User: How does a nanobody grip a surface that mixes charged and polar side chains with a few greasy and aromatic ones? The target is CutA, an archaeal divalent-cation tolerance protein.

Target sequence: MKPLLIYITASTKQEAEQISEILIKKKLASCVNILPEIQSHYIWNGKLQKEKEVLMLVKTFDAKYKQVESTIKKIHSYETPCIVAIPIIKGNEAYLRWSKQCM

Starting nanobody: QVQLVESGGGLVQAGGSLRLSCAASGFTFSSEQMRWYRQAPGKEREWVAAILPGSGETYYADSVKGRFTISRDNAKNTVYLQMNSLKPEDTAVYYCNVAILENPRRAVHYWGQGTQVTVSA

Predicted structure:
């Protein structure tokens, strides 16, 4: 199993906490970091948007990705949430062993 | 003009039960996930339970699993929280929540005024 860091944005800290607790309880993540305020810049209808969101960083493994994505899509307030995976190519082996054991 | 109005809070002894209600208006209730949160004095608001539209699948925070039950009545536009085996640590203001899409990548969250639940030892 290859370790992943899943990058997810959410509308509020409260939403991120719901998602985080569900993922951990289902053993779909070993740890979730919540950064309570980010600023997102993007174009919508031809105009620059600047919005405050919340960032979630989900520590998991590639074998769990489809379940993580499907679980988030069920409960996320956005219709098209940002859910993207970043491979962890190297890490502290003791930490990664602990992470795997949580799942 | 989304409105959420919680009711049913009160004072109860540890081990007791309460049923909270949240009356909803201003949106298509049957199409939306409904959530309960709570906030104890001096603490941040924390997620308690959620119920999906359609399937009615439910989710619970670990601290309340097995004791609390979320349900919905789409004909009455109402979501409920049945709280059993209450503990002093359940003391909080309980809030109903809905998120309504503004575009596929953005939603606005709405909250009620909250209802106080106090559990005495």
């Amino acid at each position: 199993m290859k370790p992943l860091l899943i990058y997810i944005t959410a509308s509020t800290k409260q939403e991120a906490e719901q998602i985080s607790e569900i993922l951990i309880k289902k053993k779909l993540a070993s740890c979730v970091n919540i950064l309570p305020e980010i600023q997102s810049h993007y174009i919508w209808n031809g105009k620059l948007q600047k919005e405050k969101e919340v960032l979630m960083l989900v520590k998991t493994f590639d074998a769990k990705y489809k379940q993580v994505e499907s679980t988030i899509k069920k409960i996320h307030s956005y219709e098209t949430p940002c859910i993207v995976a970043i491979p962890i190519i190297k890490g502290n082996e003791a930490y990664l062993r602990w992470s795997k054991q949580c799942m | 003009q989304v409105q959420l109005v919680e009711s049913g809070g009160g004072l109860v002894q540890a081990g007791g039960s309460l049923r909270l209600s949240c009356a909803a208006s201003g949106f298509t209730f049957s199409s939306e996930q409904m959530r309960w949160y709570r906030q104890a004095p001096g603490k941040e608001r924390e997620w308690v339970a959620a119920i999906l539209p359609g399937s009615g699948e439910t989710y619970y925070a670990d601290s309340v699993k097995g004791r609390f039950t979320i349900s919905r009545d789409n004909a009455k536009n109402t979501v409920y929280l049945q709280m059993n085996s209450l503990k002093p640590e359940d003391t909080a203001v309980y809030y109903c929540n809905v998120a309504i899409l503004e575009n596929p990548r953005r939603a606005v969250h709405y909250w009620g005024q909250g209802t106080q639940v106090t559990v005495s030892a």

Expert: It has to cover the nonpolar spots while offering partners to the polar groups it takes away from water. All structures and binding effects here come from computation, not measurement. Numbering runs sequentially along each chain, without an antibody scheme.

The nanobody's framework, CDR1 and CDR2 meet target helices bearing Q14, Q18, I22, K74 and I75. CDR3 reaches the target's loop from S77 to T80, and W44 and E51 on its strands. Each variant is compared with the parent, meaning the best design so far.

User: What does A107Y do in the binder's CDR3?

Expert: The calculation strongly disfavors it. Alanine sits against the target's S77 and Y78, whereas the tyrosine variant has no reliable docked arrangement. There may be too little room for a ring.

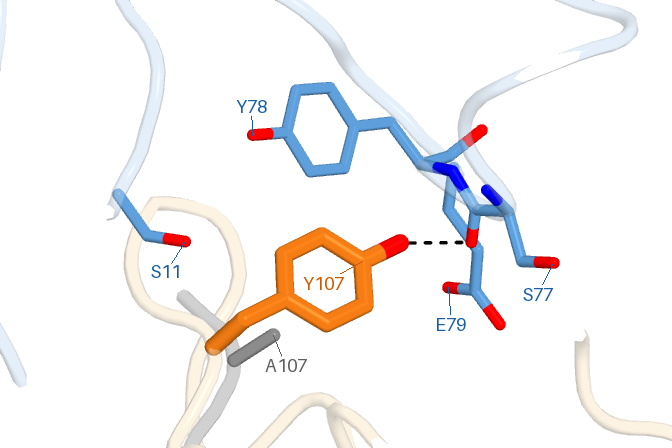
Binder change A107Y near target S77 and Y78, with the old side chain gray, the new one orange and target residues blue. The close-ups each come from a single predicted structure, whose polar contacts are dashed; the description keeps to bonds found in a majority of the models.

User: And L101R, in the same loop?

Expert: The modelled interface improves, and this becomes the parent. Leucine touches the target's Y78 and E79, while arginine keeps only E79. A positive charge plausibly suits that acidic neighbor, although no salt bridge appears in this model.

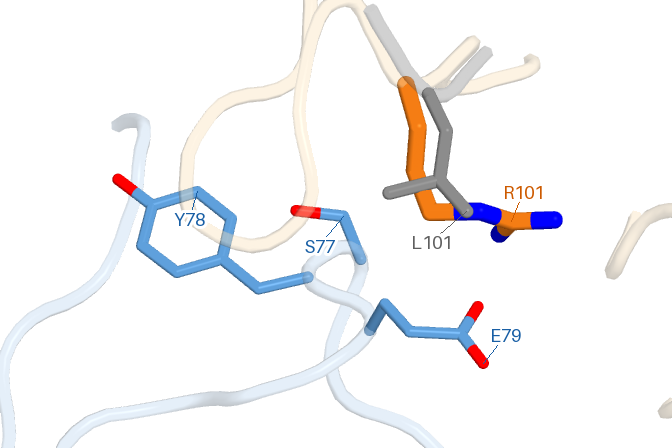
L101R beside target Y78 and E79.

User: What about L52S in CDR2?

Expert: It is predicted to bind far worse. Leucine rests on the target's K74 and I75, but serine makes no lasting contact. It is probably too short and polar to cover the isoleucine and the lysine's hydrocarbon stem.

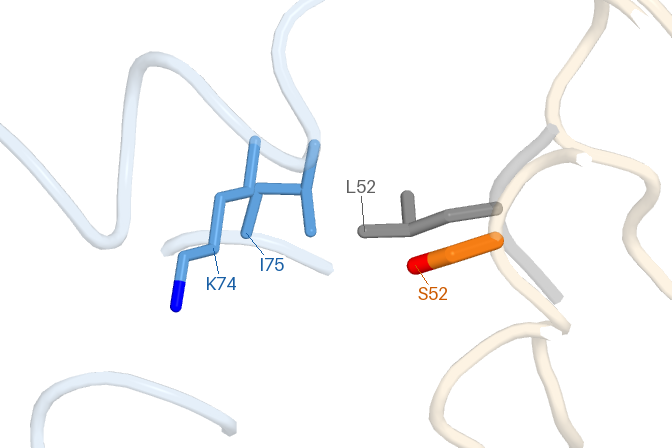
L52S with target K74 and I75.

User: How does P104F fare in CDR3?

Expert: It is expected to hurt. Both residues touch the target's W44 and form backbone hydrogen bonds with E79 and T80, and phenylalanine also leans on T80. The binder's R105 gains contacts with target Y42 and E53, including a salt bridge, while its A107 leaves target Y78. The loop seems to shift, but these contacts do not clearly explain the setback.

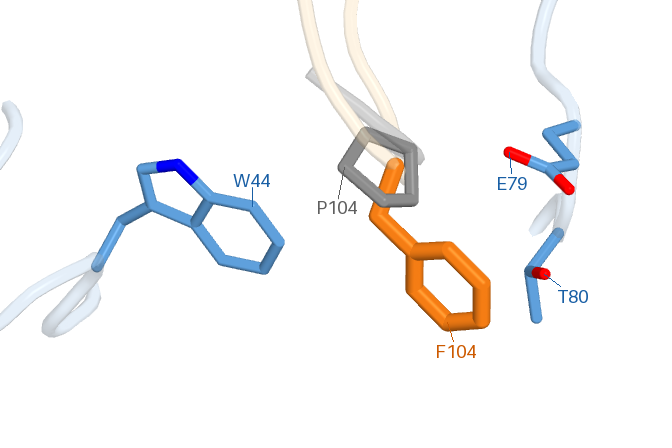
P104F among target W44, E79 and T80.

User: What happens with R35Y in CDR1?

Expert: The modelled interface deteriorates sharply. Arginine hydrogen-bonds to the target's Q18 and the backbone of I75, and with tyrosine the complex cannot be placed with confidence. A rigid ring presumably cannot reproduce that bridge between helices.

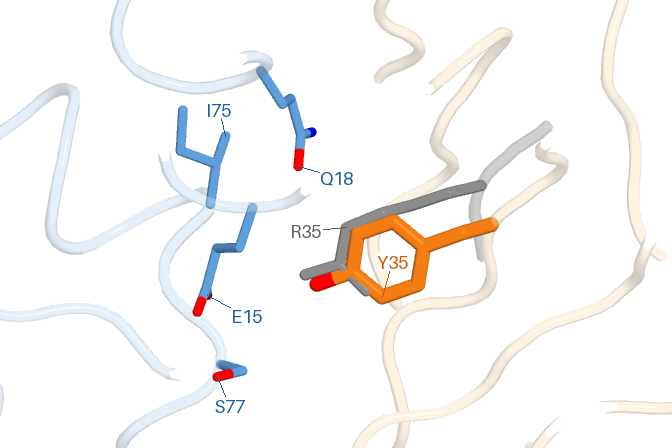
R35Y near target Q18 and I75.

User: And R106M in CDR3?

Expert: This variant is predicted to bind worse. Arginine lies along the target's E51 and forms a salt bridge with it. Methionine spreads over target Y42, E51, E53 and Y78, but has no charge to pair, and the binder's E102 ends up near the like-charged E51. The broader contact apparently fails to make up for the electrostatics.

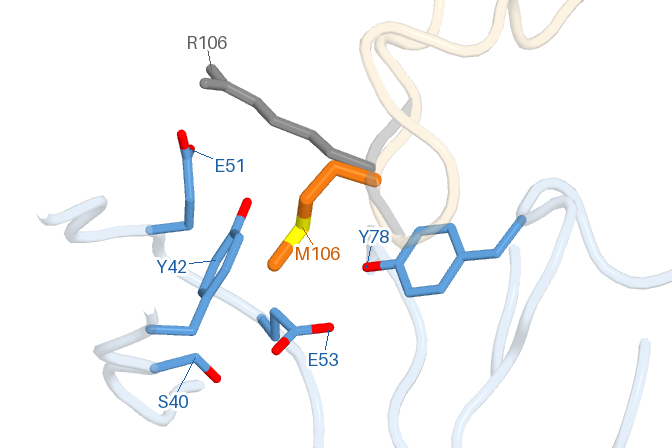
R106M with target Y42, E51, E53 and Y78.

User: What does A99Q do, also in CDR3?

Expert: It is heavily disfavored by the calculation. Alanine only grazes the target's S77. Glutamine hydrogen-bonds to it and presses against target E15, while the binder's H109 gains a hydrogen bond to target T12. Those gains leave the result unexplained, though crowding or the cost of burying an amide could contribute.

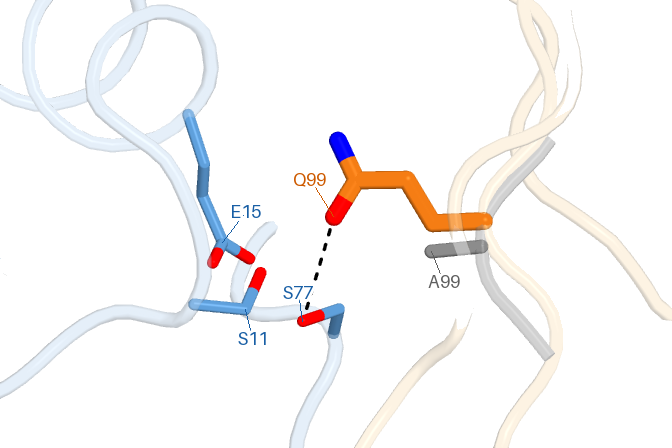
A99Q near target E15 and S77.

User: What about R101K?

Expert: Predicted binding is about the same, and the parent keeps arginine. Lysine lies against the target's E79 just as arginine does, suggesting that either long, positive side chain will serve.

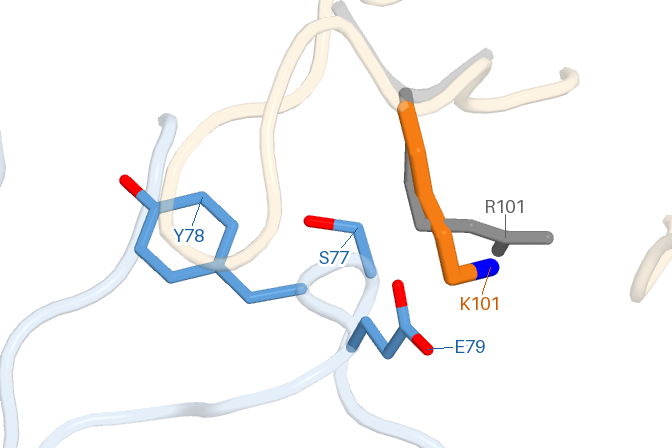
R101K beside target E79.

User: How does E57S in CDR2 turn out?

Expert: The modelled interface deteriorates. Glutamate forms a salt bridge with the target's K74, whereas serine has no persistent partner. Losing that charge pair is the likely cost, though the penalty is milder than for serine at binder position 52.

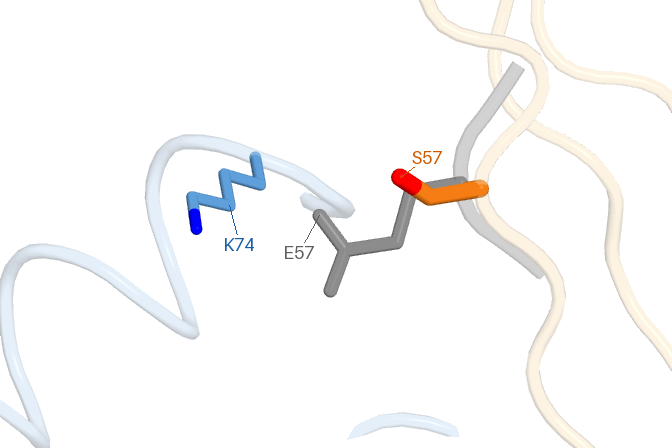
E57S with target K74.

User: And R106L?

Expert: It is expected to hurt badly. Leucine touches the target's Y42, E51 and Y78 but gives up arginine's salt bridge to E51. Together with methionine, it suggests that nonpolar contact is a poor substitute for charge here. Why leucine fares worse is unclear, though its branched shape may fit less easily.

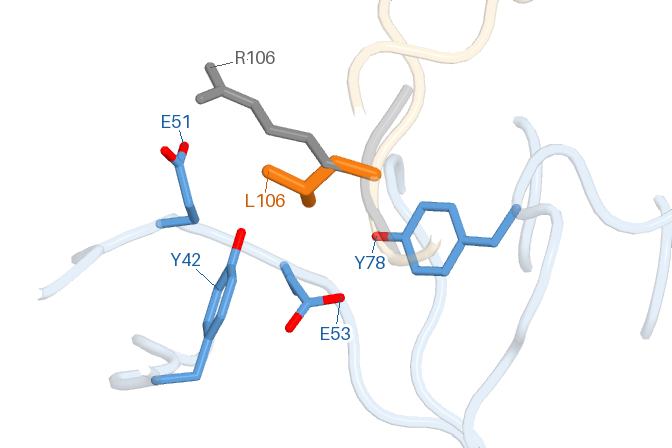
R106L among target Y42, E51 and Y78.

User: What does Y59R do in CDR2?

Expert: The calculation disfavors it by a wide margin. The parent's tyrosine covers the target's I22, K26 and I75, while the arginine variant yields no trustworthy binding geometry. A charged group probably suits neither the isoleucines nor the neighboring lysine.

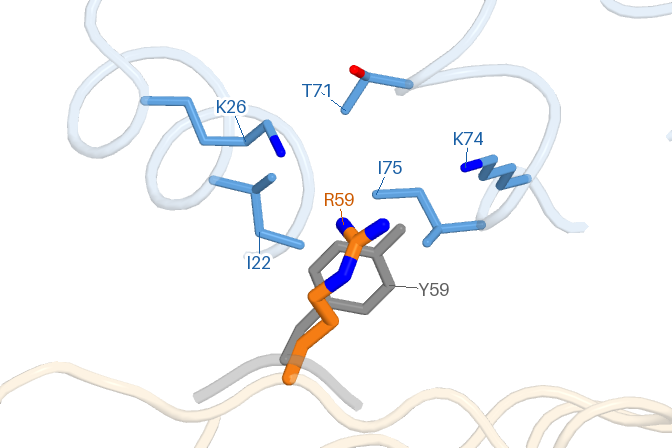
Y59R near target I22, K26 and I75.

User: What about R101Q?

Expert: Much worse binding is predicted. Glutamine keeps arginine's contact with the target's E79 and adds hydrogen bonds to its side chain and backbone, but the binder's E102 now sits close to target E51. Since lysine is tolerated and arginine outperforms leucine, positive charge seems to matter more here than hydrogen bonding, perhaps by offsetting the nearby acids.

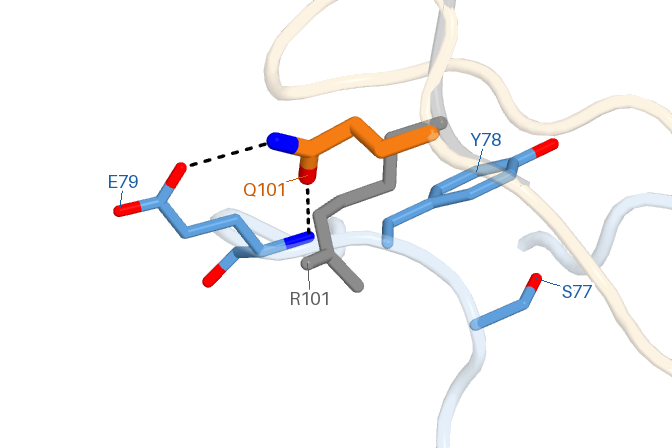
R101Q beside target E79.

User: And Y59K?

Expert: The modelled interface deteriorates greatly. Of tyrosine's contacts, lysine retains the target's I22, loses I75 and brings its positive charge close to K26. As with arginine, the likely trouble is lost nonpolar cover combined with repulsion.

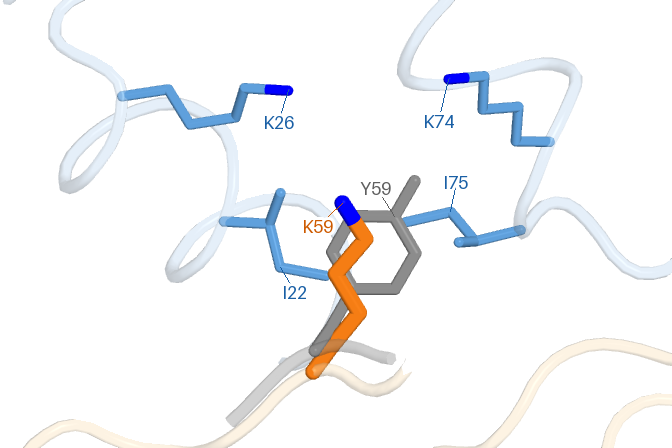
Y59K with target I22, K26 and I75.

User: How does Q33L fare in CDR1?

Expert: It is predicted to bind far worse. Glutamine hydrogen-bonds to the target's Q18 and the backbone of I75. Leucine rests against I75 but cannot make those bonds, probably leaving the target's polar groups covered and unsatisfied.

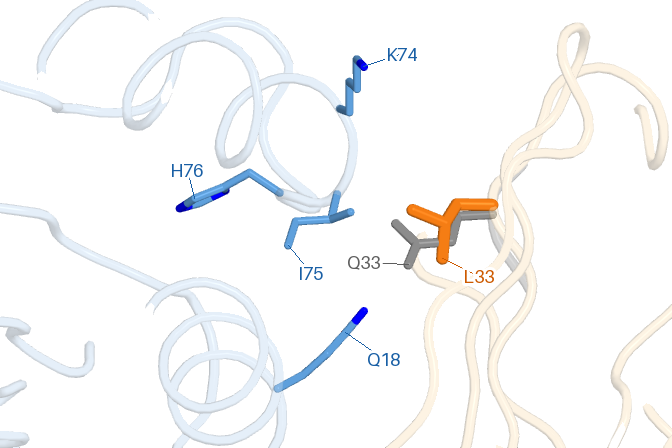
Q33L near target Q18 and I75.

User: What happens with H109W in CDR3?

Expert: The calculation favors it, so it joins L101R in the parent. Histidine hydrogen-bonds to the target's S11 and touches T12 and E15. Tryptophan keeps all of that, extends over target Q14 and S77, and adds a hydrogen bond to S77. The larger ring appears to fill available space while still providing a polar partner.

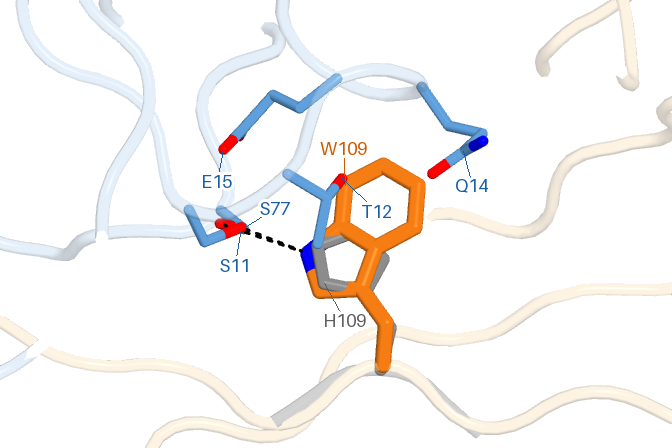
H109W among target S11, T12, Q14, E15 and S77.

User: What does P104F do in this parent?

Expert: The modelled interface is essentially unchanged, so proline stays. Phenylalanine preserves the contacts with target W44 and E79 and the backbone bonds to E79 and T80. It also touches the target's T80, and the binder's R101 gains a salt bridge to E79. The same change is disfavored before H109W, so its effect seems to depend on the rest of the loop.

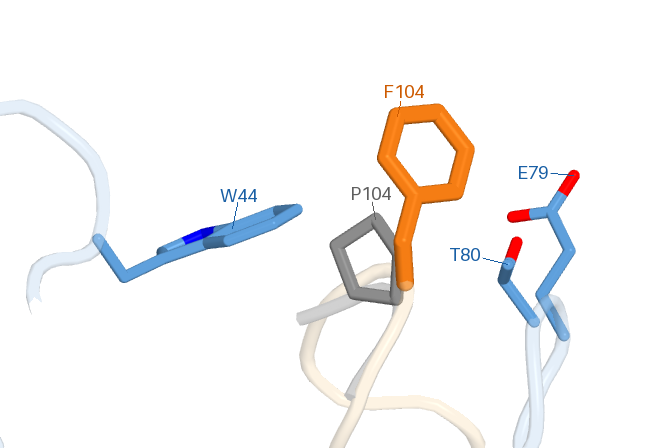
P104F with target W44, E79 and T80.

User: And R35F?

Expert: It is expected to hurt severely. Phenylalanine lies against the target's Q18 but loses arginine's hydrogen bonds to Q18 and the I75 backbone. The binder's Q33 also loses its bond to Q18, its Y59 leaves target K26, and its W109 leaves target Q14. With both aromatic replacements disfavored, arginine seems to anchor a polar network that positions other contacts.

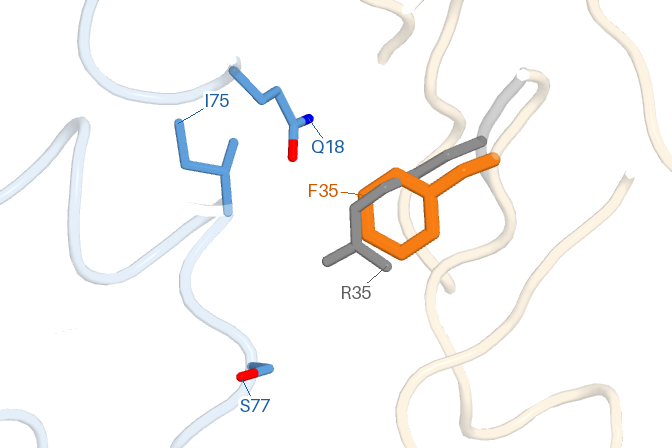
R35F near target Q18 and I75.

User: What about R105Q in CDR3?

Expert: The calculation has no real preference, and arginine is retained. It lies against the target's Y42 and W44, while glutamine merely brushes target Y42, E53, Y78 and T80. Those aromatic contacts apparently contribute little.

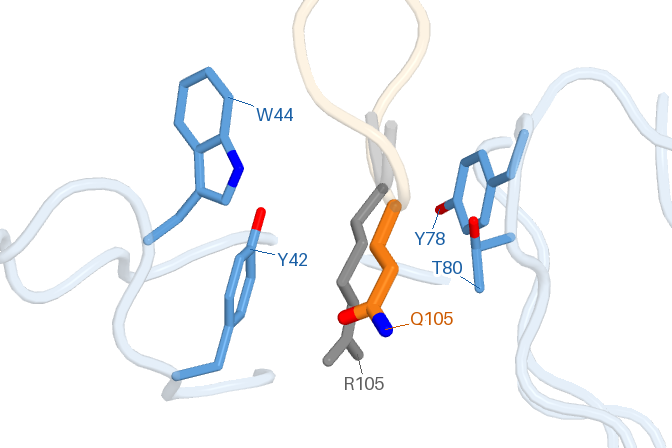
R105Q among target Y42, W44, Y78 and T80.

User: Which design comes out best overall?

Expert: The one carrying L101R+H109W. It is predicted to bind far better than the starting nanobody, and its interface is modelled with confidence.

Final sequence: QVQLVESGGGLVQAGGSLRLSCAASGFTFSSEQMRWYRQAPGKEREWVAAILPGSGETYYADSVKGRFTISRDNAKNTVYLQMNSLKPEDTAVYYCNVAIRENPRRAVWYWGQGTQVTVSA

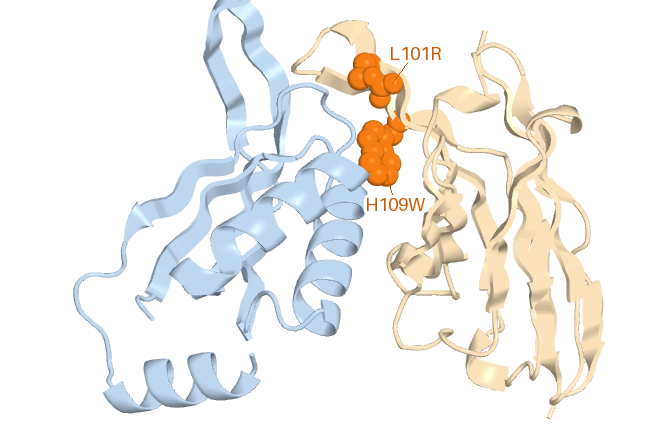
The whole final complex, with the target pale blue, the binder pale orange and the side chains changed by L101R+H109W as orange spheres.

User: So what does this target want from a binder?

Expert: At the helices, the predictions favor hydrogen-bonding side chains, binder Q33 and R35, facing the target's Q18 and I75 backbone. Beside them, binder L52 and Y59 give nonpolar cover to the target's I75 and its neighbors, and an acid at binder 57 pairs with target K74. Framework residues such as the binder's Y37 and W47 also contact the helices, but their importance is untested.

In CDR3, the predictions favor arginine or lysine at 101 near target E79, arginine at 106 against target E51, and tryptophan at 109 by target S11 and S77. Binder position 105 tolerates glutamine, while phenylalanine at 104 offers no advantage over proline.

They argue against enlarging the binder's alanines at 99 and 107, shrinking 52, putting positive charge at 59, or trading its hydrogen bonds and charge pairs for greasy contact. Additional contacts alone do not ensure better predicted binding, and the favored changes appear to be those that match the local charge and space.